The target is a DUF448 domain-containing protein from a Nitrospinota bacterium, or possibly one domain of it.

Target sequence: MPDRTCIACRNKGNADVFFRMVIGPAGDIVCELGRKLPGRGAHCCFDMDCVSKLISSNRLEIALKRRNFRIDSDELLQNVRMLLRRNLEGMLIASKRKGVLTFGKEAVVKKLKLSIVGKPFVSKDISLKSLMNLKRISKEFYILPFTMNELGKFFDRKPIGVLFIDDVLLVNSICLRLIQERAIGDG

The starting design is an 86-residue minibinder with two helices: DREFIRSLRRNARHYREQANRYLKQALALKAKRKDGGGGLSKSEKRELKDREKYALEWYKAAMKQARKLEKELKRLRKEDRRHRHQ

Folding the sequences together gives this model.
Amino acid sequence: MPDRTCIACRNKGNADVFFRMVIGPAGDIVCELGRKLPGRGAHCCFDMDCVSKLISSNRLEIALKRRNFRIDSDELLQNVRMLLRRNLEGMLIASKRKGVLTFGKEAVVKKLKLSIVGKPFVSKDISLKSLMNLKRISKEFYILPFTMNELGKFFDRKPIGVLFIDDVLLVNSICLRLIQERAIGDG
Amino acid sequence: DREFIRSLRRNARHYREQANRYLKQALALKAKRKDGGGGLSKSEKRELKDREKYALEWYKAAMKQARKLEKELKRLRKEDRRHRHQ
Repeated sequence: MPDRTCIACRNKGNADVFFRMVIGPAGDIVCELGRKLPGRGAHCCFDMDCVSKLISSNRLEIALKRRNFRIDSDELLQNVRMLLRRNLEGMLIASKRKGVLTFGKEAVVKKLKLSIVGKPFVSKDISLKSLMNLKRISKEFYILPFTMNELGKFFDRKPIGVLFIDDVLLVNSICLRLIQERAIGDG
Repeated sequence: DREFIRSLRRNARHYREQANRYLKQALALKAKRKDGGGGLSKSEKRELKDREKYALEWYKAAMKQARKLEKELKRLRKEDRRHRHQ
């Protein structure tokens, strides 16, 4: 199994807990989830302390064996957030294809009563009324970094405020990416 | 399956656009090496050649991803047509 190390804090982990940075052909830093890009790369936690250490030190220069490249911290963070959001969108679409995704507050309430492992998710701009209704029947829900309109567009539907995913592996994967997206902050 | 197919098409198109950018970068580096207006040293020509090779590696990586997704799209269209004829 690949054993990767954060260049900032030296913590070890698998591919899921780091993002990778590579210097592209134009001399810019390119970020990815996974290892699809050619060349020498370095890994970092989804953690603001780790990112700050990259920016304030020469660790990235040493790891990539390059000097005199420029890191814009806002640009780096925005790129990582975009990667996480695209990965989240893909997992939501995959959940529907797998037949484990339910839309809409009334259908989600029914699923909450029947499912042992499924979890509800809400849009970041869910109405207060819908949120309060959900809170009465579930203490556990997760906030997606998408508006109701964005969620609707992923599925060619009207705006979606609440959805339910009834699959433990998908829930765990989505929740990991949500935690990581929050940890990078708002920029 | 409609949104899944659309997602695959969008991602394949994105990878092809990335591939085109890397190919253009490689061609620009090749042209700079060959145009040689400032009298390039052997070391400078080698550096431009190495950078061209690196850009071509990125081009190939993007194309690999694009072709993978396009192959899946072709498979899905073939299965949809077979299903309709049954």

The site on the target has two parts. One is a strand-and-loop surface around Val22 to Pro25 and Lys36 to Gly39, met mainly by the binder's second helix. The other is largely helical, with Ile93 and Phe155 among the charged residues Arg86, Glu89, Lys96, Arg97 and Asp156, and it faces the binder's first helix.

All structures and binding outcomes here are computed, not measured. Each trial edits the best design so far, called the parent sequence, and is compared with it.

## Trial 1: Y54W

Variant Y54W shows a predicted loss in affinity. Tyr54, on the binder's second helix, hydrogen bonds to the target's backbone at Ile23 and Pro38 and rests against Gly24, Pro25 and Gly39. Tryptophan stays on this surface and reaches the target's Arg66, but makes neither bond. Despite new polar contacts elsewhere, the larger ring seems a poor substitute for tyrosine and its hydroxyl. The edit is dropped.

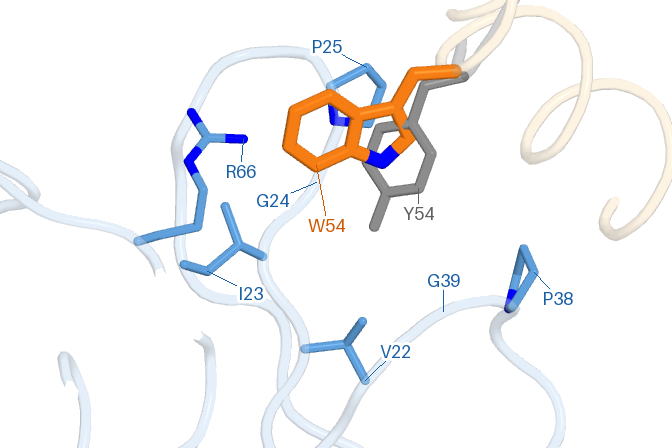
Y54W, with the old side chain in gray, the new one in orange, and target residues including Ile23, Pro25 and Pro38 in blue. The close-ups each come from a single predicted structure, whose polar contacts are dashed; the text goes by what most predictions agree on, which may be fewer bonds.

## Trial 2: E3P

For the E3P variant, the interface is predicted to bind better. Glu3, at the start of the first helix, touches the target's Phe155 and forms a salt bridge with Lys96. Proline keeps only the Phe155 contact, while the binder's Arg6 gains hydrogen bonds to the target's backbone at Lys153 and Phe154.

Proline suits a helix's first turn and an aromatic neighbor, so it may seat this end more favorably. That apparently outweighs losing both the salt bridge and the binder's Tyr54 bond to the target's Pro38. E3P joins the parent sequence.

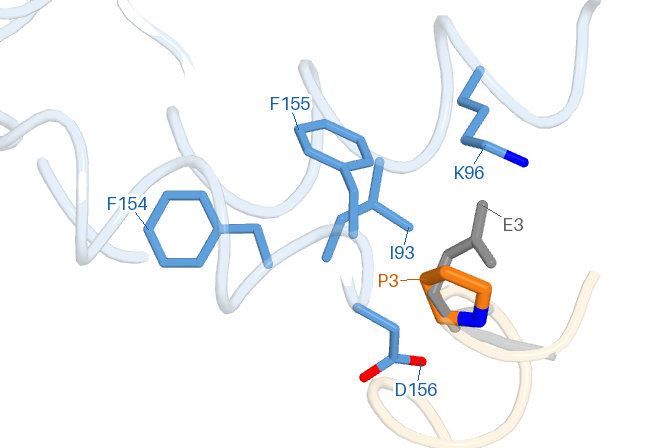
E3P beside the target's Lys96, Phe154 and Phe155.

## Trial 3: F4M and H14G

I'd call F4M with H14G neutral for predicted binding. In the first helix, Phe4 lies against the target's Ile93 and Arg97, and methionine covers both while adding Ala94. Glycine gives up His14's faint contact with the target's Arg86, and the binder's Glu79 picks up a salt bridge to Arg97. These changes bring no net benefit, so neither edit is kept.

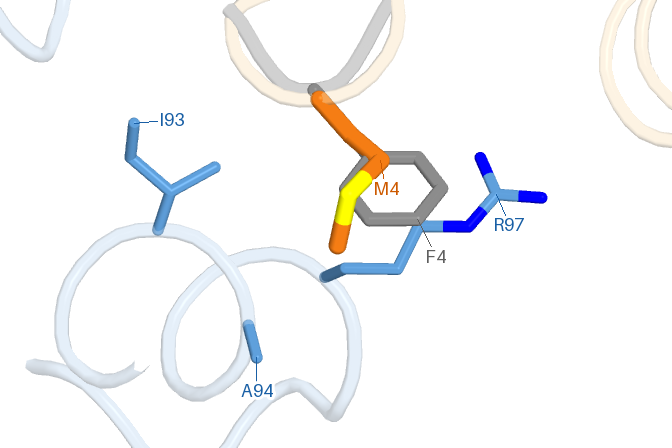
F4M with the target's Ile93, Ala94 and Arg97.

## Trial 4: H14K

With H14K, predicted binding holds. Where histidine only grazes the target's Arg86, lysine puts a positive charge near another positive charge. That could repel, but a long, flexible side chain may be able to ease away. The parent sequence keeps His14.

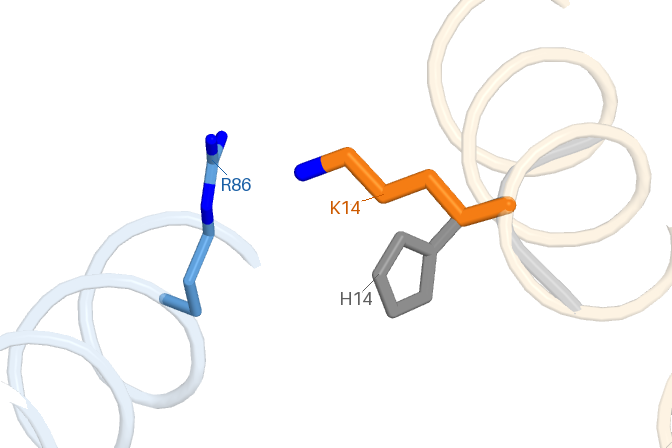
H14K next to the target's Arg86.

## Trial 5: E57G

Variant E57G comes out with lower computed affinity. Glu57, on the second helix, leans on the target's Pro38, which glycine hardly reaches. The cost probably comes from losing side-chain carbons against the proline ring, from glycine's tendency to loosen a helix, or both. Glu57 stays.

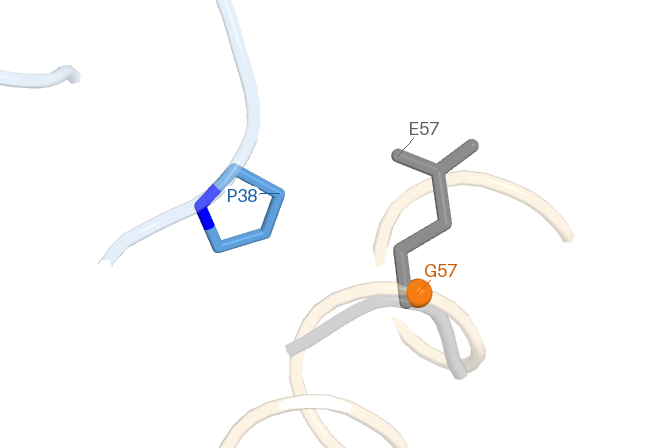
E57G and the target's Pro38.

## Trial 6: H14D and L76V

With H14D and L76V together, the interface is expected to bind better. Aspartate turns the faint contact at position 14 into a salt bridge with the target's Arg86. Valine, on the second helix, only brushes the target's Arg97, as leucine did. The binder's Phe4 and Ser7 also gain contacts with the target's Ala94 and Ile93, respectively, though its Arg10 now sits near the like-charged Arg86.

The salt bridge is the likeliest explanation, since neither glycine nor lysine at position 14 can supply it, but neither edit is tested alone. Both enter the parent sequence.

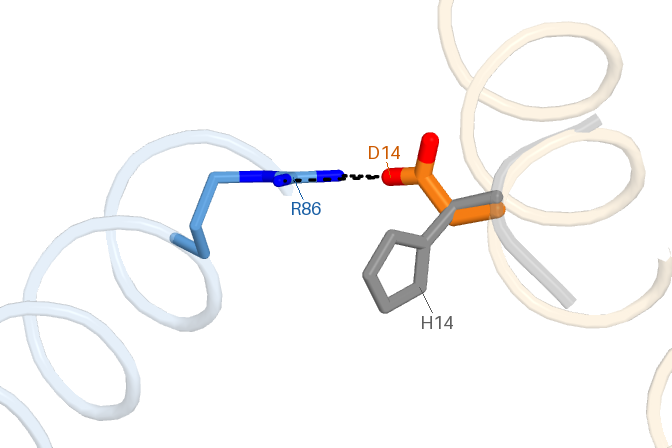
H14D facing the target's Arg86.

## Trial 7: S7F and R46Q

I'd rate S7F with R46Q as making no difference to predicted binding. Ser7, in the first helix, touches the target's Ile93, and phenylalanine extends that contact across Arg86, Glu89 and Gly90. Position 46, on the second helix, has no lasting target contact with either side chain. The wider footprint brings no evident reward, and both edits are set aside.

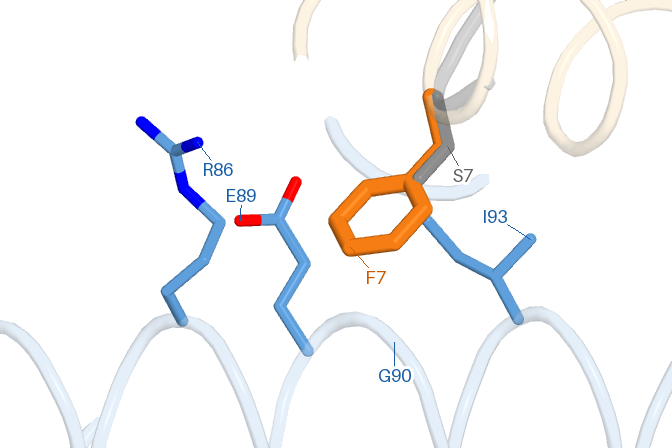
S7F with the target's Arg86, Glu89, Gly90 and Ile93.

## Trial 8: R6H and W58I

Under R6H and W58I, predicted binding worsens sharply. In the parent sequence, Arg6 bonds to the target's backbone at Lys153 and Phe154 and pairs with Asp156. Trp58, on the second helix, nestles among the target's Val22 to Pro25, Val30, Leu37 and Pro38, and hydrogen bonds to the Pro38 backbone.

The variant cannot be placed reliably on the target, so its contacts are unknown. Shorter side chains could weaken both parts of the interface at once, but the blame cannot be divided. Neither edit is kept.

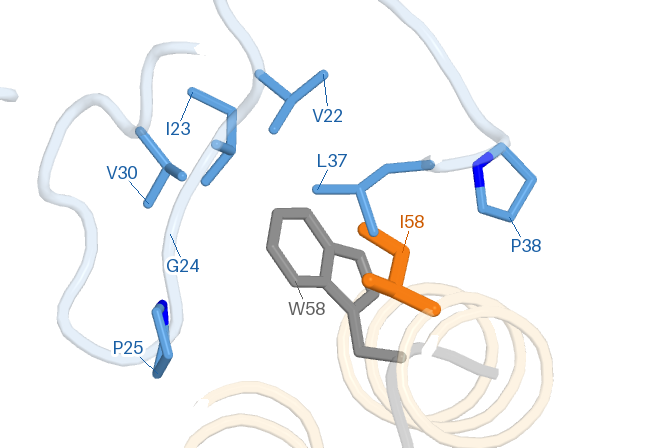
W58I amid the target's Val22, Pro25, Val30, Leu37 and Pro38.

## Trial 9: F4M and R51K

Variant F4M with R51K shows no change in computed affinity. Methionine meets the same target residues as Phe4, namely Ile93, Ala94 and Arg97. Nearby, the binder's Asp1 switches its salt bridge from the target's Lys96 to Arg97, and its Ser7 loses touch with Ile93. Position 51, on the second helix, has no stable target contact before or after. The parent sequence stands.

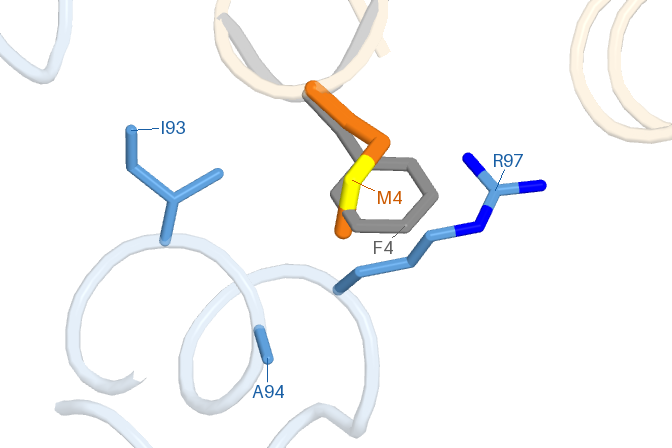
F4M against the target's Ile93, Ala94 and Arg97.

## Trial 10: R84A

The R84A variant is predicted to bind no differently. Arg84 sits near the binder's C-terminus, and neither it nor alanine engages the target consistently. That probably explains why its charge goes unmissed. The edit is not adopted.

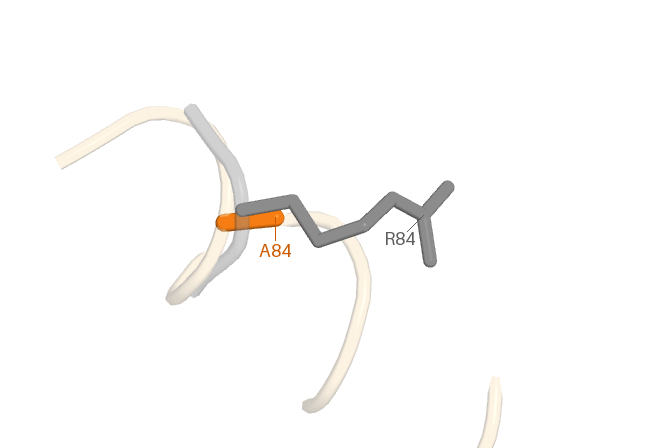
R84A, with no target residue close enough to draw.

## Trial 11: Q25V and E57R

I'd call Q25V with E57R a draw for predicted binding. Gln25, in the first helix, skims the target's Pro25 and Ala26, while valine makes firmer nonpolar contact with Pro25. Arginine at position 57 rests on the target's Pro38 as glutamate does. The extra contact yields no clear gain, and neither edit is carried forward.

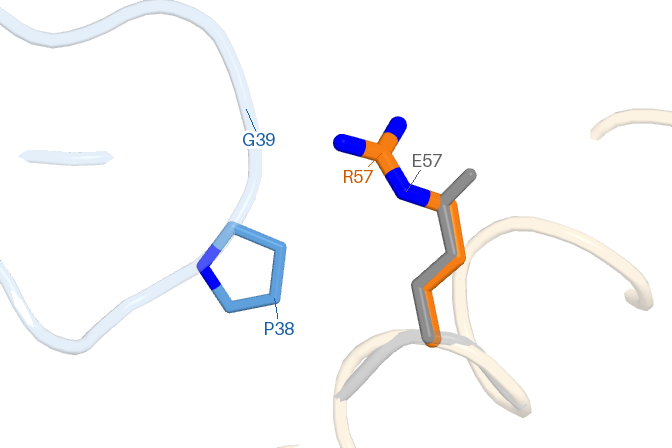
E57R by the target's Pro38 and Gly39.

## Trial 12: E57R

With E57R alone, modelled binding holds. The charge is reversed, yet the contact with the target's Pro38 survives. Set beside the glycine result, this suggests that position 57 needs a helix-friendly side chain long enough to reach the proline, whatever the charge at its tip. The parent sequence keeps Glu57.

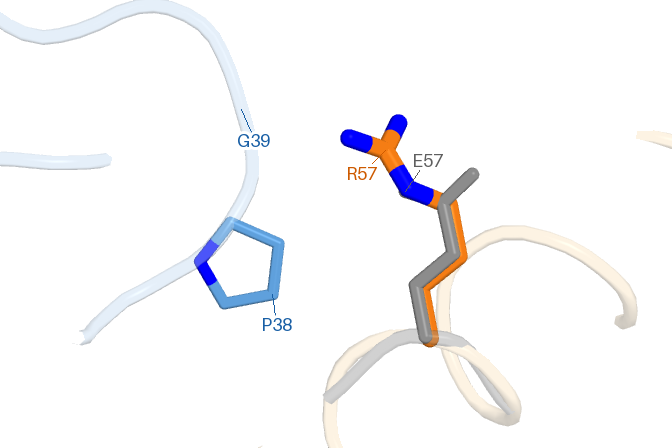
E57R alongside the target's Pro38 and Gly39.

## Trial 13: G39Q

Variant G39Q leaves predicted affinity unchanged. The binder's Gly39 lies in the glycine-rich stretch where the chain turns back on itself. Neither glycine nor glutamine holds any contact with the target, so the new amide seems to have nothing to work with. The edit is dropped.

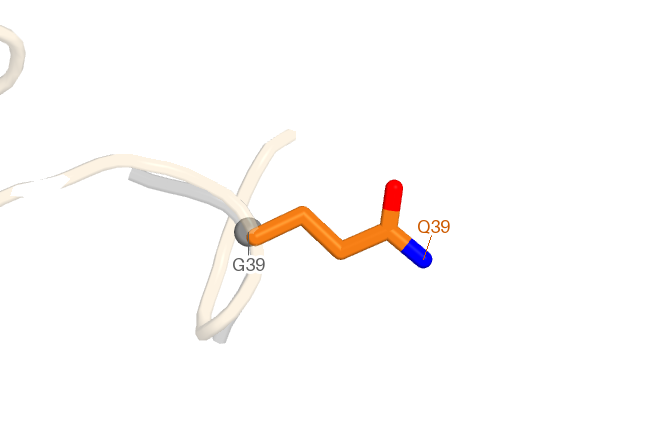
G39Q, with no target residue within drawing range.

## Trial 14: S7F

For S7F on its own, the interface is expected to bind about as well as before. The ring again adds the target's Arg86, Glu89 and Gly90 to serine's contact with Ile93. Covering a partly charged surface with a nonpolar group may cost as much as it earns, though the contacts alone do not settle this. Ser7 stays.

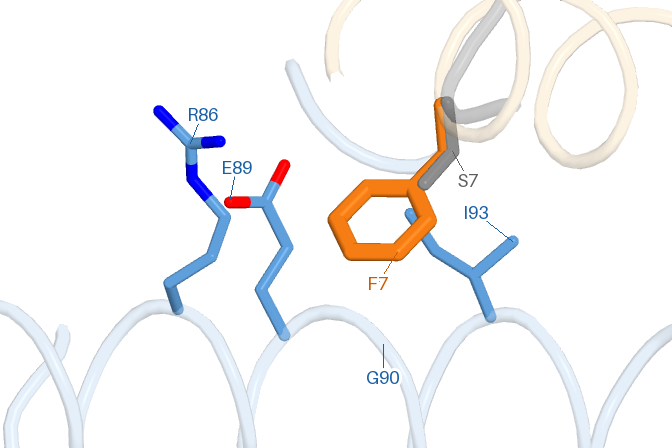
S7F over the target's Arg86, Glu89, Gly90 and Ile93.

## Trial 15: W58I and D80E

I'd call W58I with D80E a heavy loser for predicted binding. Isoleucine keeps only the target's Pro25 and Pro38 from Trp58's broad footprint, and loses the backbone hydrogen bond. Late in the second helix, Glu80 fails to keep Asp80's salt bridge with the target's Arg97. The binder's Arg51 and Tyr54 find new contacts, while its Asp1 and Phe4 lose some.

Both variants carrying W58I fare far worse, which points to the large indole ring, although that edit is never tested alone. The parent sequence is unchanged.

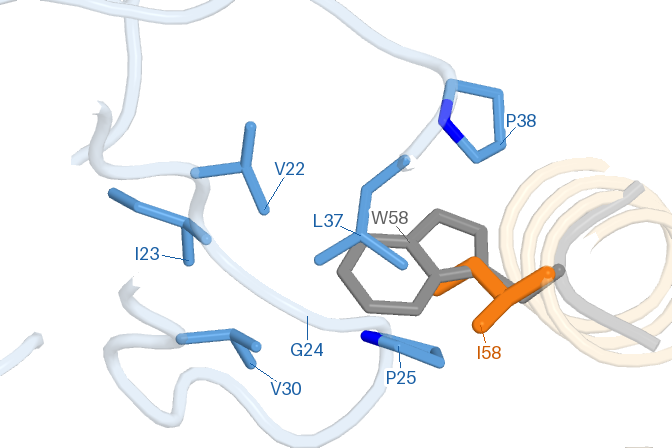
W58I with the target's Val22, Pro25, Val30, Leu37 and Pro38.

## Trial 16: R2L and E57R

Under R2L and E57R, computed binding holds steady. Arg2, at the start of the first helix, forms a salt bridge with the target's Asp156, which leucine scarcely contacts. Arg57 again lies against the target's Pro38. The lost bridge may be dispensable because the binder's Arg6 also pairs with Asp156. Neither edit is kept.

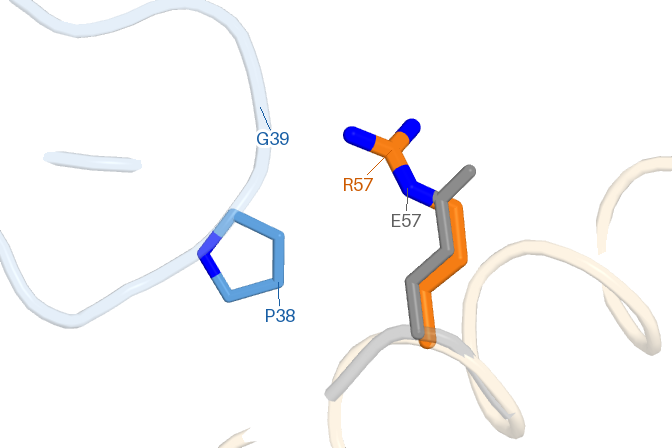
E57R near the target's Pro38 and Gly39.

## Trial 17: F4M

Variant F4M, by itself, gives no predicted change in affinity. Methionine preserves the contacts with the target's Ile93, Ala94 and Arg97, with the same shifts at the binder's Asp1 and Ser7 as in trial 9. This patch appears to accept a sizeable hydrophobic side chain, aromatic or not. Phe4 remains.

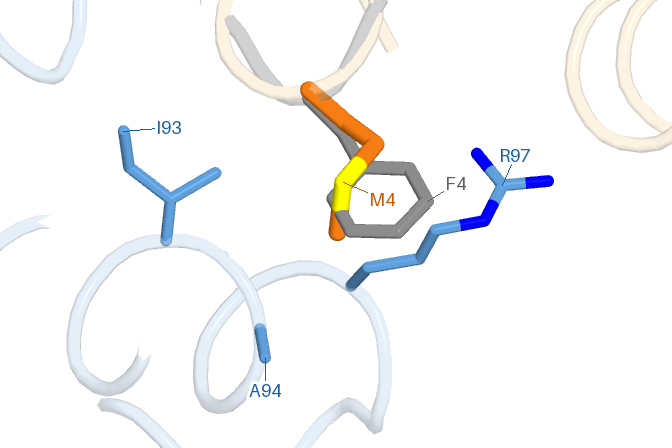
F4M beside the target's Ile93, Ala94 and Arg97.

## Trial 18: S7F and R21Y

With S7F and R21Y, the interface is modelled to bind no differently. Phe7 spreads from the target's Ile93 over Arg86, Glu89 and Gly90 as before. Further along the first helix, tyrosine just reaches the target's Ala26, where Arg21 has no regular contact. That touch is probably too light to matter, and neither edit is adopted.

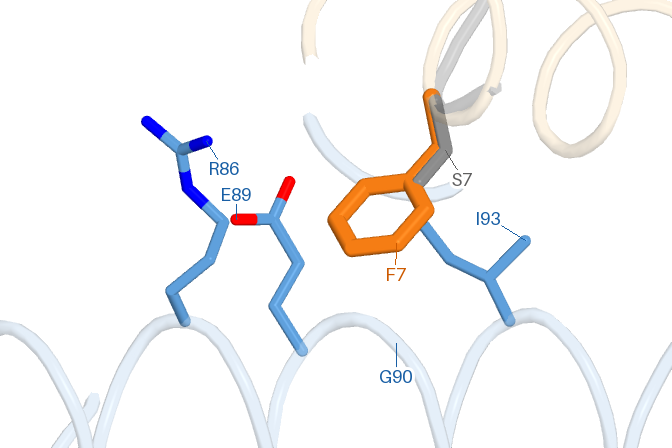
S7F among the target's Arg86, Glu89, Gly90 and Ile93.

## What the predictions favor

The best design carries E3P, H14D and L76V. It is predicted to bind better than the starting design, and its interface is modelled with confidence.

Final sequence: DRPFIRSLRRNARDYREQANRYLKQALALKAKRKDGGGGLSKSEKRELKDREKYALEWYKAAMKQARKLEKELKRVRKEDRRHRHQ

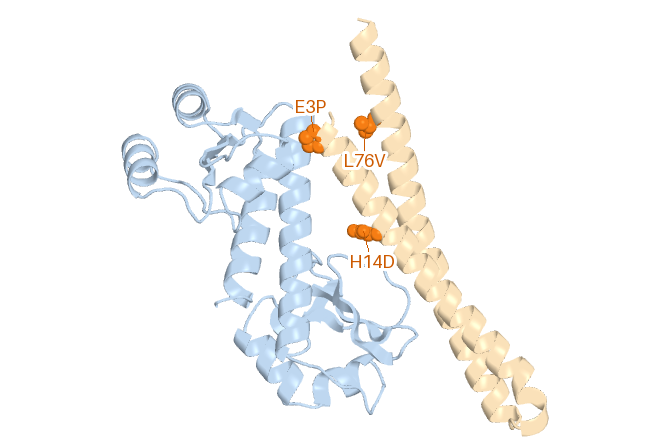
The final complex, with the target in pale blue, the binder in pale orange and the side chains that differ from the start as orange spheres.

On the target's strand-and-loop surface, the predictions favor tryptophan at binder position 58 to span the nonpolar patch, and tyrosine at 54 to bond with the Ile23 backbone. Position 57 needs a side chain that reaches the target's Pro38, and either charge serves.

On the helical side, they favor proline at binder position 3 against the target's Phe155, and phenylalanine or methionine at 4 against Ile93. The best design also places Arg6 by the target's Asp156 and neighboring backbone, Asp14 opposite Arg86, and Glu79 and Asp80 opposite Arg97, though their separate contributions are not established.

Extra bulk at binder position 7 and edits away from the interface bring no predicted gain. The changes to avoid are tryptophan at 54, glycine at 57 and, most likely of all, a smaller side chain such as isoleucine in place of Trp58.